The surface this binder has to cover is a difficult mixture. Neighboring β-strands offer greasy side chains next to serines and histidines, and the loops at their edge add an exposed tyrosine and acidic residues. A good binder must fill the oily patches, satisfy the polar groups between them and place its charges opposite the right partners, all on a surface with little spare room. The target is a DUF1934 domain-containing protein from Eubacteriales, and the binder is a nanobody, a single antibody domain that makes contact mainly through three loops, CDR1 to CDR3. Every structure and every binding effect described here is computed; none has been measured in a laboratory.

Target sequence: MHLKKKTKFYYQSVIVHEDDRISSHFEAEGSRETKNNSEIWTVESSEHGQMRFYLEKDEVHLYHDKSHLKLRRDQRIPVAYQTAYGILDLESELVQYAWDDQRLKLAYRLYDRKTLISKVYLTLVLR

Starting nanobody sequence: DVQLVESGGGLVQPGGSLRLSCAASESGPPDRDMAWYRQGPGEQRELVAVILSFGAPIYADSVKGRFTISRDNAKNMVYLLMSNLRPEDTAVYYCNRNEYGPWGQGTQVTVSS

Folding the sequences together gives this model.
């Protein structure tokens, strides 16, 4: 079954790295789509670019411009984090993952080899 | 249209610090992947630091622990804080959003005793 609906999103994120903290928040138009048992939320912004969130039961894919990051619930997995600057071999760990018809909440960690390099908290709210 | 302008370079003594800035025009790169590169005399341009939209900064081994990339999305700014500078850090520094984009004029950093 394929359903697509125009949706307005409020995006919030905090990236924590050592003593540094990077915050972002904005509103944007986009769409919500159910396709092949996958839930896809697309955020469209000329300023912030396109972000896509593929929401599966135990796995989430994050896309932003040319970047792609895979996260899997309750596992620390190797990832090839694709970027415009090449592929980064990292590990990801999805710590919190919940979504419903009103919001998505993510908390995840990234590791370079054995070293924790970031904690990320991301919320997407539908209107 | 996105124009990236580097600033903040200068002459410093070894061990000194500088903060480079990368300013975007309207429709700048808030939240997007951004990188700093540098090119020393007679050398190829090399990646120094990346700040990723979905992740933490990543650094070249030669600058880890000394350089910090950061961003202020409200101001459409990306920064490179350089500490404990060494003569080998002497280069023109560039910011860029992707490997295909036009390069700016850069900002010269010279570390000399």
């Amino acid at each position: 079954m394929h359903l697509k609906k125009k949706t307005k999103f409020y995006y919030q994120s905090v990236i924590v790295h050592e003593d540094d903290r990077i915050s972002s928040h904005f509103e944007a138009e986009g769409s919500r789509e159910t396709k092949n048992n996958s839930e896809i939320w697309t955020v469209e912004s000329s300023e912030h670019g396109q972000m896509r969130f593929y929401l599966e039961k135990d796995e989430v894919h994050l896309y932003h411009d040319k970047s792609h990051l895979k996260l899997r619930r309750d596992q620390r997995i190797p990832v090839a984090y694709q970027t415009a600057y090449g592929i980064l071999d990292l590990e990801s760990e999805l710590v919190q993952y919940a979504w419903d018809d009103q919001r998505l909440k993510l908390a995840y960690r990234l590791y370079d080899r054995k070293t924790l390099i970031s904690k990320v908290y991301l919320t997407l709210v539908l209107r | 249209d996105v124009q990236l302008v580097e600033s903040g370079g200068g002459l410093v003594q070894p061990g000194g610090s500088l903060r480079l800035s990368c300013a975007a025009s309207e429709s700048g790169p808030p939240d997007r992947d951004m990188a700093w590169y540098r090119q020393g005399p007679g050398e190829q341009r090399e990646l120094v630091a990346v700040i990723l939209s979905f992740g933490a900064p990543i650094y070249a081994d030669s600058v880890k622990g000394r350089f910090t990339i950061s961003r202020d999305n409200a101001k459409n700014m990306v920064y490179l804080l350089m500490s404990n500078l060494r003569p080998e850090d002497t280069a023109v520094y560039y910011c860029n959003r992707n490997e295909y984009g036009p390069w700016g004029q850069g900002t010269q950093v010279t570390v000399s005793s």

Both chains are numbered sequentially as shown, not by an antibody scheme. In the starting model, CDR2 does much of the greasy work: the nanobody's Phe54 sits among the target's Leu62, Tyr63, His64, Tyr81 and Leu122. Several nanobody residues, including Asp33, Ala35, Tyr37 and Val50, gather around the target's Tyr85. Each round below makes one or two substitutions in the running best, the strongest design so far by prediction, and compares the result with it.

### Round 1: Arg32Glu

Arg32 lies in CDR1. In the starting design it rests against the target's His48 and forms a salt bridge with the target's Asp65. The substitution exchanges its positive charge for a negative one.

Engineered into the running best, Arg32Glu is predicted to loosen binding to the target, so the starting design remains the running best. The model does not settle on a reliable placement for Glu32. A likely reason for the loss is charge: an acid here faces the acidic Asp65, where attraction gives way to repulsion.

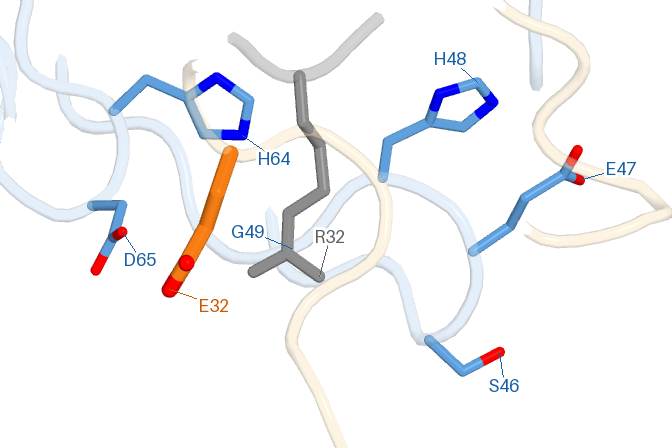
Close-up of Arg32Glu, with the old side chain in gray, the new one in orange and the target's Ser46, Glu47, His48, Gly49, His64 and Asp65 in blue. Dashes in these pictures mark polar contacts in a single prediction; the discussion ignores those that don't recur across predictions.

### Round 2: Tyr100Phe

Tyr100 is in CDR3, where its side chain lies against the target's Lys66. Phenylalanine keeps the aromatic ring but removes the hydroxyl group.

The Tyr100Phe variant binds the target about equally, probably, and the running best is unchanged. Phe100 has no lasting contact with the target in the model, while the nanobody's Arg32 now also lies against Asp65. The hydroxyl, it seems, contributes little here.

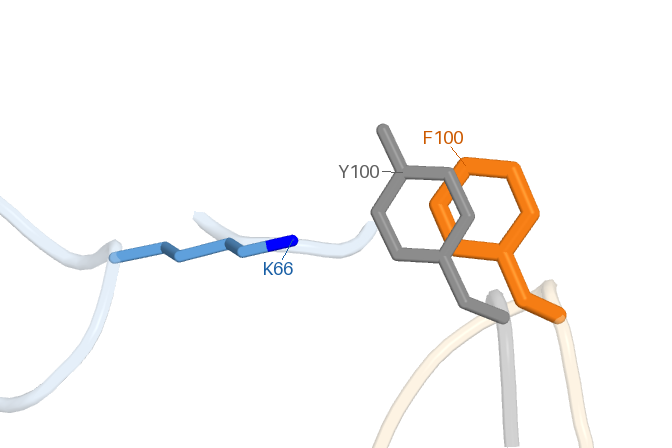
Close-up of Tyr100Phe beside the target's Lys66.

### Round 3: Arg32Lys

This round returns to Arg32, with its contact to the target's His48 and its salt bridge to Asp65. Lysine keeps the positive charge on a differently shaped side chain.

With Arg32Lys, the predicted affinity of the binder for the target stays where it was, and the starting design is still the running best. Lys32 remains against Asp65 but gives up His48, and small shifts appear among the CDR2 contacts. Keeping a positive charge near Asp65 may be what spares this variant the penalty predicted for glutamate.

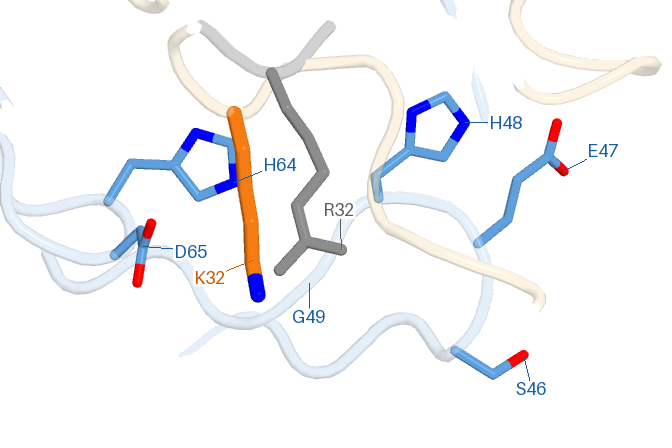
Close-up of Arg32Lys near the target's Ser46, Glu47, His48, Gly49, His64 and Asp65.

### Round 4: Glu99Asn/Tyr100Arg

Two neighbors in CDR3 change together. Glu99 has no lasting contact with the target, and Tyr100 lies against the target's Lys66. The first substitution removes a negative charge; the second introduces a positive one.

Glu99Asn/Tyr100Arg likely favors complex formation, and by a large margin, so the double variant becomes the running best. Asn99 now touches the target's Ala84 and Tyr85, with its side chain hydrogen-bonded to the backbone of Ala84 and its own backbone hydrogen-bonded to Tyr85. Arg100 sits near Lys66, a pairing of like charges that is unlikely to help by itself. The new contacts at Asn99 are a plausible source of the gain, but the two substitutions were never separated, so neither can claim it.

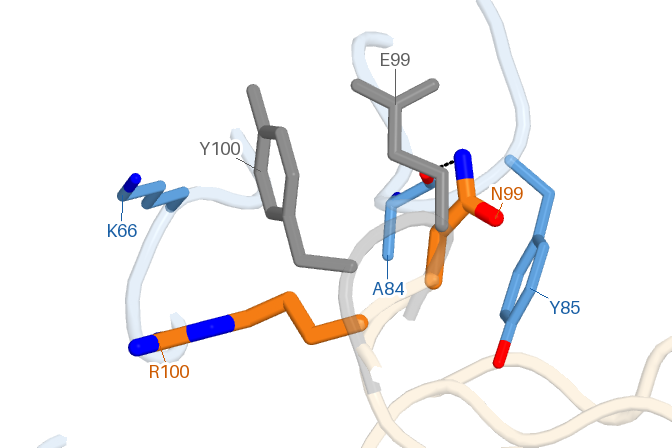
Close-up of Glu99Asn/Tyr100Arg near the target's Lys66, Ala84 and Tyr85.

### Round 5: Leu52Val

Leu52, in CDR2, lies against the target's Tyr81 and Thr83. Valine is also greasy, but shorter.

After Leu52Val, the binder is predicted to hold on to the target more loosely than the running best does, and the substitution is not carried forward. Val52 still touches Tyr81 and Thr83, so the list of partners hides the difference. A smaller side chain probably fills the space less completely. Elsewhere, the nanobody's Asp31 loses its hydrogen bond to the target's Ser24.

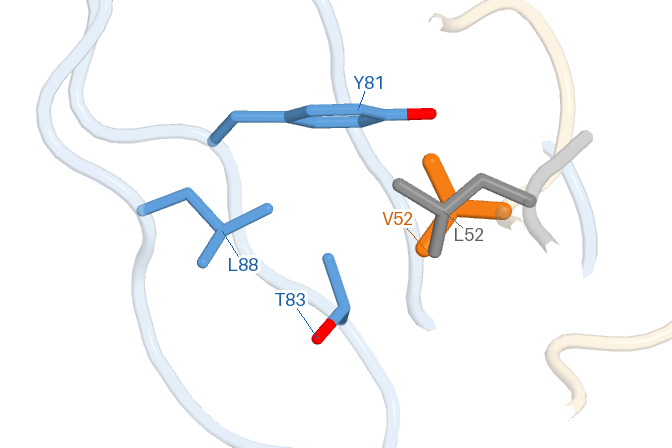
Close-up of Leu52Val near the target's Tyr81, Thr83 and Leu88.

### Round 6: Ser53Asp

Ser53, also in CDR2, is a small polar residue that touches the target's His64 and hydrogen-bonds to it. Aspartate is slightly larger and carries a negative charge.

Engineered into the running best, Ser53Asp is predicted to loosen binding to the target severely, and the running best stays as it was. Asp53 keeps both the contact and the hydrogen bond to His64, so the contacts do not account for so large a loss. One possibility is the cost of stripping water from a charged group as the surfaces close.

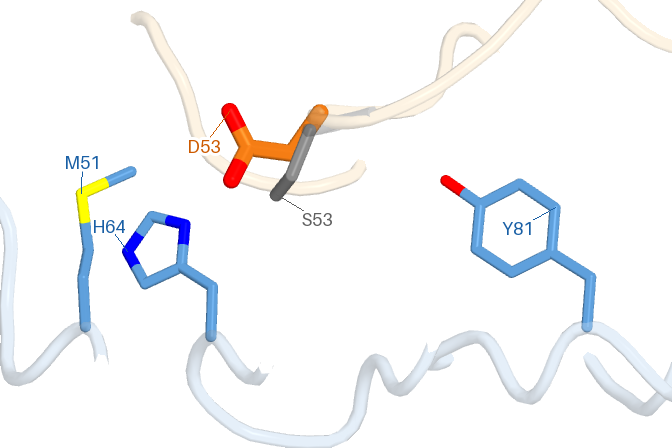
Close-up of Ser53Asp near the target's Met51, His64 and Tyr81.

### Round 7: Ile51Tyr/Asn98Lys

Ile51, in CDR2, rests against the target's Ile22. Asn98, in CDR3, makes a hydrogen bond through its backbone to the target's Tyr85. The pair of substitutions brings in a large aromatic ring and a long, positively charged chain.

The Ile51Tyr/Asn98Lys variant binds the target worse, probably, and is set aside. Tyr51 keeps its contact with Ile22, while Lys98 loses the backbone hydrogen bond and only grazes Ala84. The nanobody's Asp33 also lets go of Ala84. The disturbance near CDR3 may matter most, but the paired test cannot assign blame.

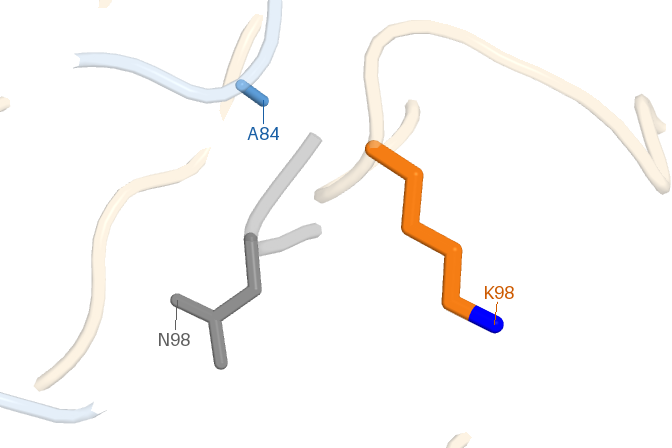
Close-up of Asn98Lys near the target's Ala84, with the old binder laid onto the new pose.

### Round 8: Leu52Met

Leu52 is tested again, still in contact with the target's Tyr81 and Thr83. Methionine is greasy too, but longer and more flexible.

With Leu52Met, the predicted affinity of the binder for the target falls, so leucine stays. Met52 retains both partners and even adds Leu88, yet the nanobody's Asp31 loses its hydrogen bond to Ser24 and Phe54 loses Leu69. Pinning down a flexible chain may cost more than the extra contact returns.

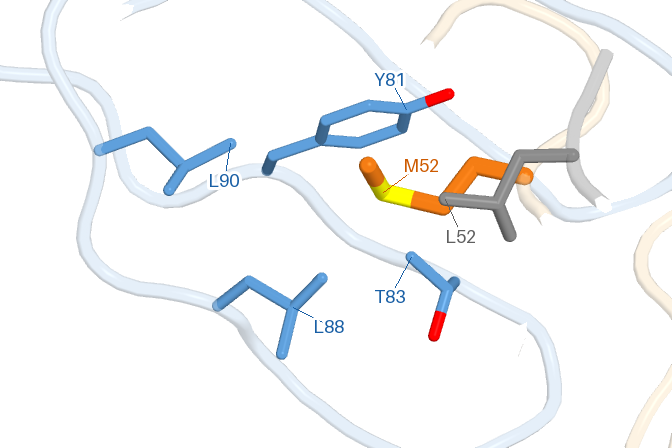
Close-up of Leu52Met near the target's Tyr81, Thr83, Leu88 and Leu90.

### Round 9: Pro30Thr

Pro30 is in CDR1 and has no lasting contact with the target. Threonine replaces its rigid ring with a small polar side chain.

Pro30Thr likely favors complex formation, and it joins the running best. Thr30 does not touch the target either, so any benefit must be indirect. In the new model, the nearby Arg32 hydrogen-bonds to the backbone of the target's Glu47 and His48, although Phe54 gives up some contacts. Whether that rearrangement explains the gain is uncertain.

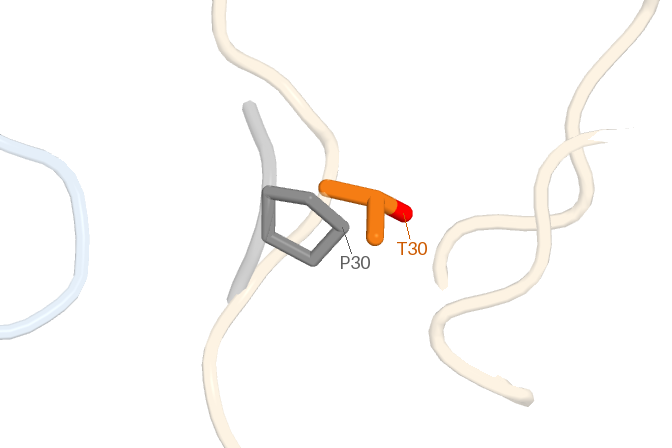
Close-up of Pro30Thr, where no target residue is near enough to be drawn.

### Round 10: Ile58Lys

Ile58 sits at the end of CDR2, against the target's Leu88. Lysine exchanges a purely greasy side chain for a long one with a positive tip.

After Ile58Lys, the binder is predicted to hold on to the target more tightly than the running best does, and the substitution is kept. Lys58 still touches Leu88 and adds a salt bridge to the target's Asp112. Opposite charges offer a simple likely reason: the new side chain keeps the old contact and gains an attraction.

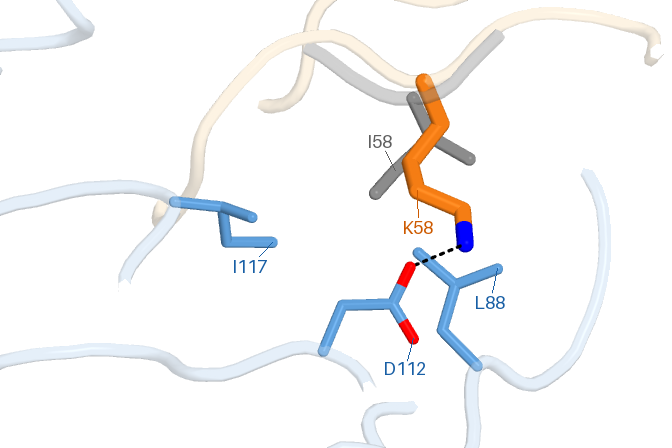
Close-up of Ile58Lys near the target's Leu88, Asp112 and Ile117.

### Round 11: Gly55Tyr

Gly55, in CDR2, has no side chain and only brushes the target's Ile15, Tyr81, Leu110 and Ser118. Tyrosine puts a large ring in the same place.

Engineered into the running best, Gly55Tyr is predicted to loosen binding to the target greatly, so glycine stays. Tyr55 gathers many contacts, with Ile15, Val16, His17, Ile22 and Ser118, and its backbone hydrogen-bonds to Ser118. Meanwhile, the nanobody's Asp31 and Arg32 lose contacts with His48. The likely problem is size: a bulky ring claims space that the rest of the interface needs.

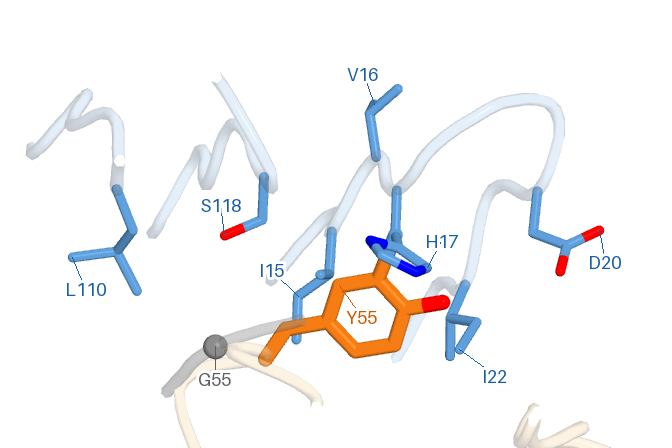
Close-up of Gly55Tyr near the target's Ile15, Val16, His17, Asp20, Ile22, Leu110 and Ser118.

### Round 12: Arg32Phe/Leu52Tyr

In the running best, Arg32 hydrogen-bonds to the backbone of the target's Glu47 and His48, touches His48 and His64, and forms a salt bridge with Asp65. Leu52 still lies against Tyr81 and Thr83. Both become aromatic.

The Arg32Phe/Leu52Tyr variant binds the target worse, probably, and the running best does not change. Phe32 keeps only His48, while Tyr52 trades Tyr81 for Leu88. The nanobody's Ser53 also loses His64. Lost polar contacts and added bulk could both contribute, and this round alone cannot separate them.

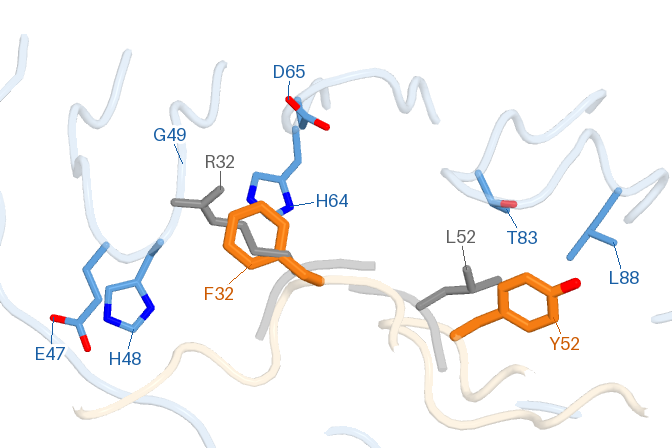
Close-up of Arg32Phe/Leu52Tyr near the target's Glu47, His48, Gly49, His64, Asp65, Thr83 and Leu88.

### Round 13: Gly28Ser/Ser53Trp

Gly28, in CDR1, has no lasting contact with the target. Ser53 touches the target's His64 and hydrogen-bonds to it. One substitution adds a small polar group, the other a very large aromatic one.

With Gly28Ser/Ser53Trp, the predicted affinity of the binder for the target falls sharply, and neither substitution is kept. Ser28 remains out of contact. Trp53 leaves His64 for Met51, and Leu52 loses Tyr81. Tryptophan's bulk is the likelier cause, though the pair leaves that open.

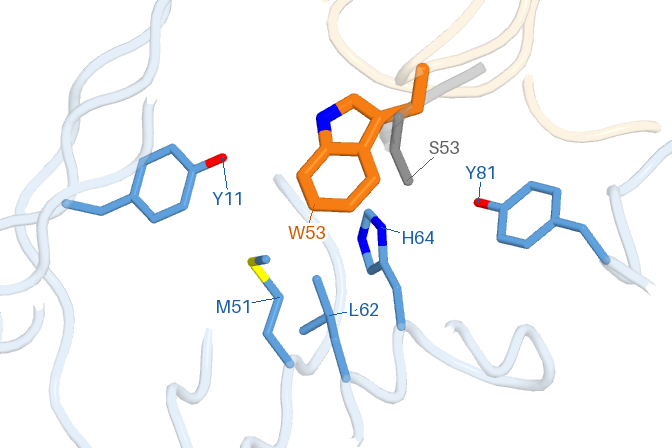
Close-up of Ser53Trp near the target's Tyr11, Met51, Leu62, His64 and Tyr81.

### Round 14: Ala56Leu

Ala56, in CDR2, fits its small methyl group against the target's His17 and Ile117. Leucine is greasier and considerably larger.

Ala56Leu likely disfavors complex formation, and strongly, so alanine remains. Leu56 keeps Ile117 but loses His17. Phe54 picks up Leu90 and Leu110, while Ser53 gives up His64. The added size probably pushes neighboring residues out of place.

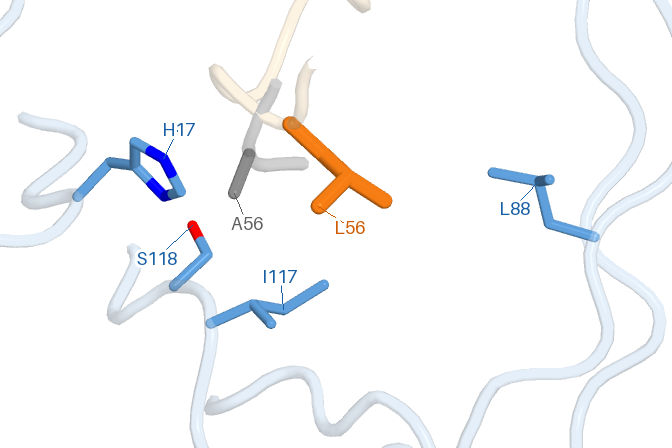
Close-up of Ala56Leu near the target's His17, Leu88, Ile117 and Ser118.

### Round 15: Ser53Trp

Here the tryptophan is tried without the change at Gly28. Ser53 again begins with its contact and hydrogen bond to the target's His64.

After Ser53Trp, the binder is predicted to hold on to the target far more loosely than the running best does, and serine stays. Trp53 touches Tyr11, Ser24, Met51 and His64, but the hydrogen bond to His64 is gone, as is the one from Asp31 to Ser24. Tryptophan alone is therefore enough for a large predicted loss, most likely because it is too big for the space.

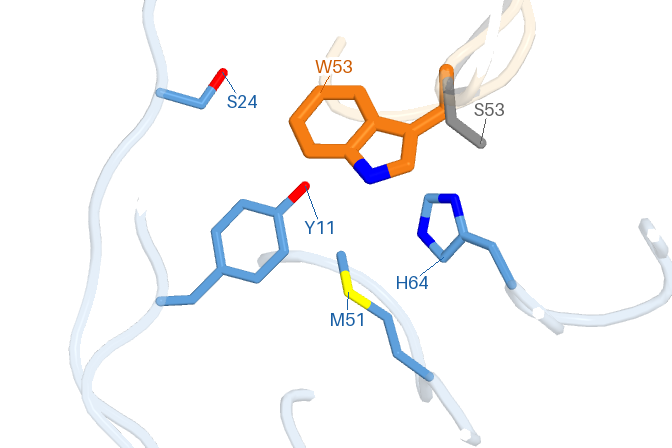
Close-up of Ser53Trp near the target's Tyr11, Ser24, Met51 and His64.

### Round 16: Arg32Phe

This round tests the phenylalanine without the change at Leu52. Arg32 starts with its hydrogen bonds to the backbone of the target's Glu47 and His48, its contacts with His48 and His64, and its salt bridge to Asp65.

Engineered into the running best, Arg32Phe is predicted to preserve binding to the target, and the running best stands. Phe32 lies against His48, Gly49 and His64, while the nanobody's Arg100 forms a salt bridge with Asp65. Aromatic contact and this substitute charge may together offset what is lost. The result also suggests that the earlier double variant suffered from Leu52Tyr, or from the combination.

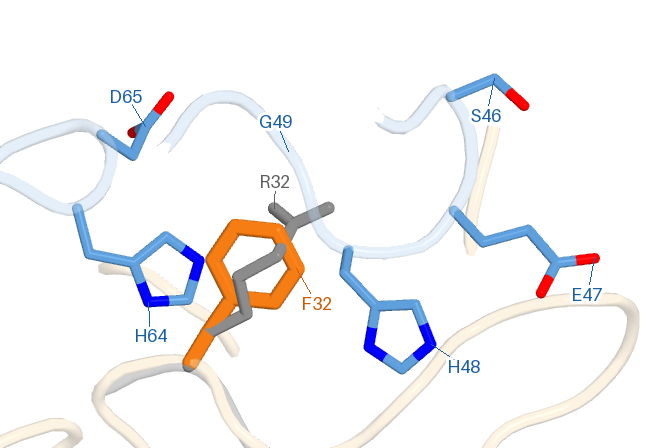
Close-up of Arg32Phe near the target's Ser46, Glu47, His48, Gly49, His64 and Asp65.

### Round 17: Ser27Asn/Asp33Glu

Both residues are in CDR1. Ser27 makes only marginal contact with the target's Glu47. Asp33 hydrogen-bonds to the backbone of Ala84 and touches Ala84 and Tyr85. Asparagine is a larger polar residue, and glutamate is a longer acid.

The Ser27Asn/Asp33Glu variant binds the target about equally, probably, so the running best is not replaced. Asn27 stays marginal. Glu33 keeps the hydrogen bond to the backbone of Ala84, adds one to Ser67, and touches Thr83 and Tyr85. Retaining the negative charge probably lets the longer side chain do much the same job.

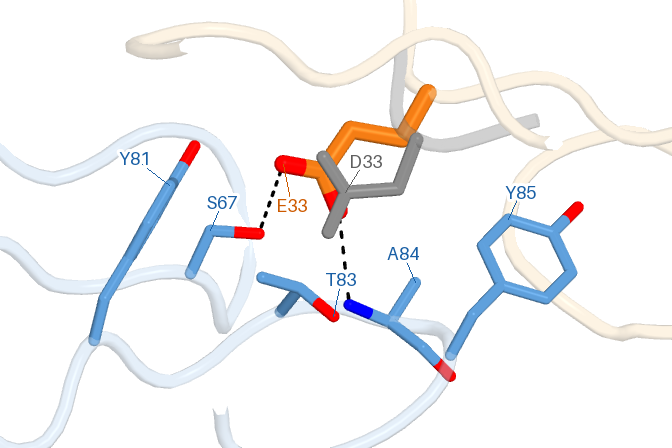
Close-up of Asp33Glu near the target's Ser67, Tyr81, Thr83, Ala84 and Tyr85.

### The design that remains

The overall best is the running best set in Round 10. It carries Pro30Thr, Ile58Lys, Glu99Asn and Tyr100Arg, and is predicted to bind far better than the starting design.

Final nanobody sequence: DVQLVESGGGLVQPGGSLRLSCAASESGPTDRDMAWYRQGPGEQRELVAVILSFGAPKYADSVKGRFTISRDNAKNMVYLLMSNLRPEDTAVYYCNRNNRGPWGQGTQVTVSS

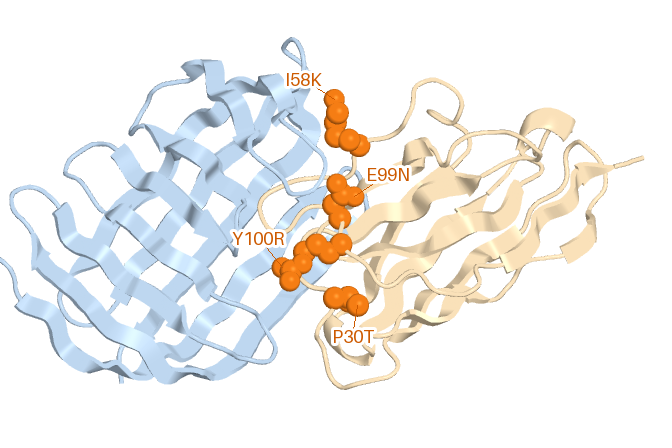
The whole final complex, with the target in pale blue, the binder in pale orange and the side chains that differ from the start as orange spheres.

### What this target wants from a binder

The predictions favor a closely fitted CDR2. Position 52 wants leucine: valine and methionine are both predicted to be worse, and so is tyrosine, though it was tested only alongside Arg32Phe. Position 53 wants a small, uncharged polar residue facing the target's His64, since aspartate and tryptophan both bring large predicted losses. Glycine at 55 and alanine at 56 should stay small, as a larger side chain at either is costly even when it gains or keeps greasy contacts. Between them, Phe54 fills the oily pocket around Leu62, Tyr63, Leu69 and Tyr81, although no round tests it.

Charge is most useful where it meets its opposite. Lysine at 58 suits the target's Asp112 while still touching Leu88. At position 32, arginine, lysine and phenylalanine are predicted to be about equal, so a positive charge is not essential, but glutamate near Asp65 is best avoided. An acid at position 33 suits the edge around Ala84 and Tyr85, and glutamate appears to serve as well as aspartate, with the caveat that Ser27Asn came with it.

In CDR3, asparagine at 99 and arginine at 100 are favored as a pair, with the contacts pointing toward Asn99. Changing Asn98 to lysine is doubtful, but that test also altered Ile51. Threonine at 30 is favored too, for reasons the contacts leave unclear. The broader lesson is that more contacts do not guarantee a better predicted binder: at this site, fit and well-matched charge count for more than bulk.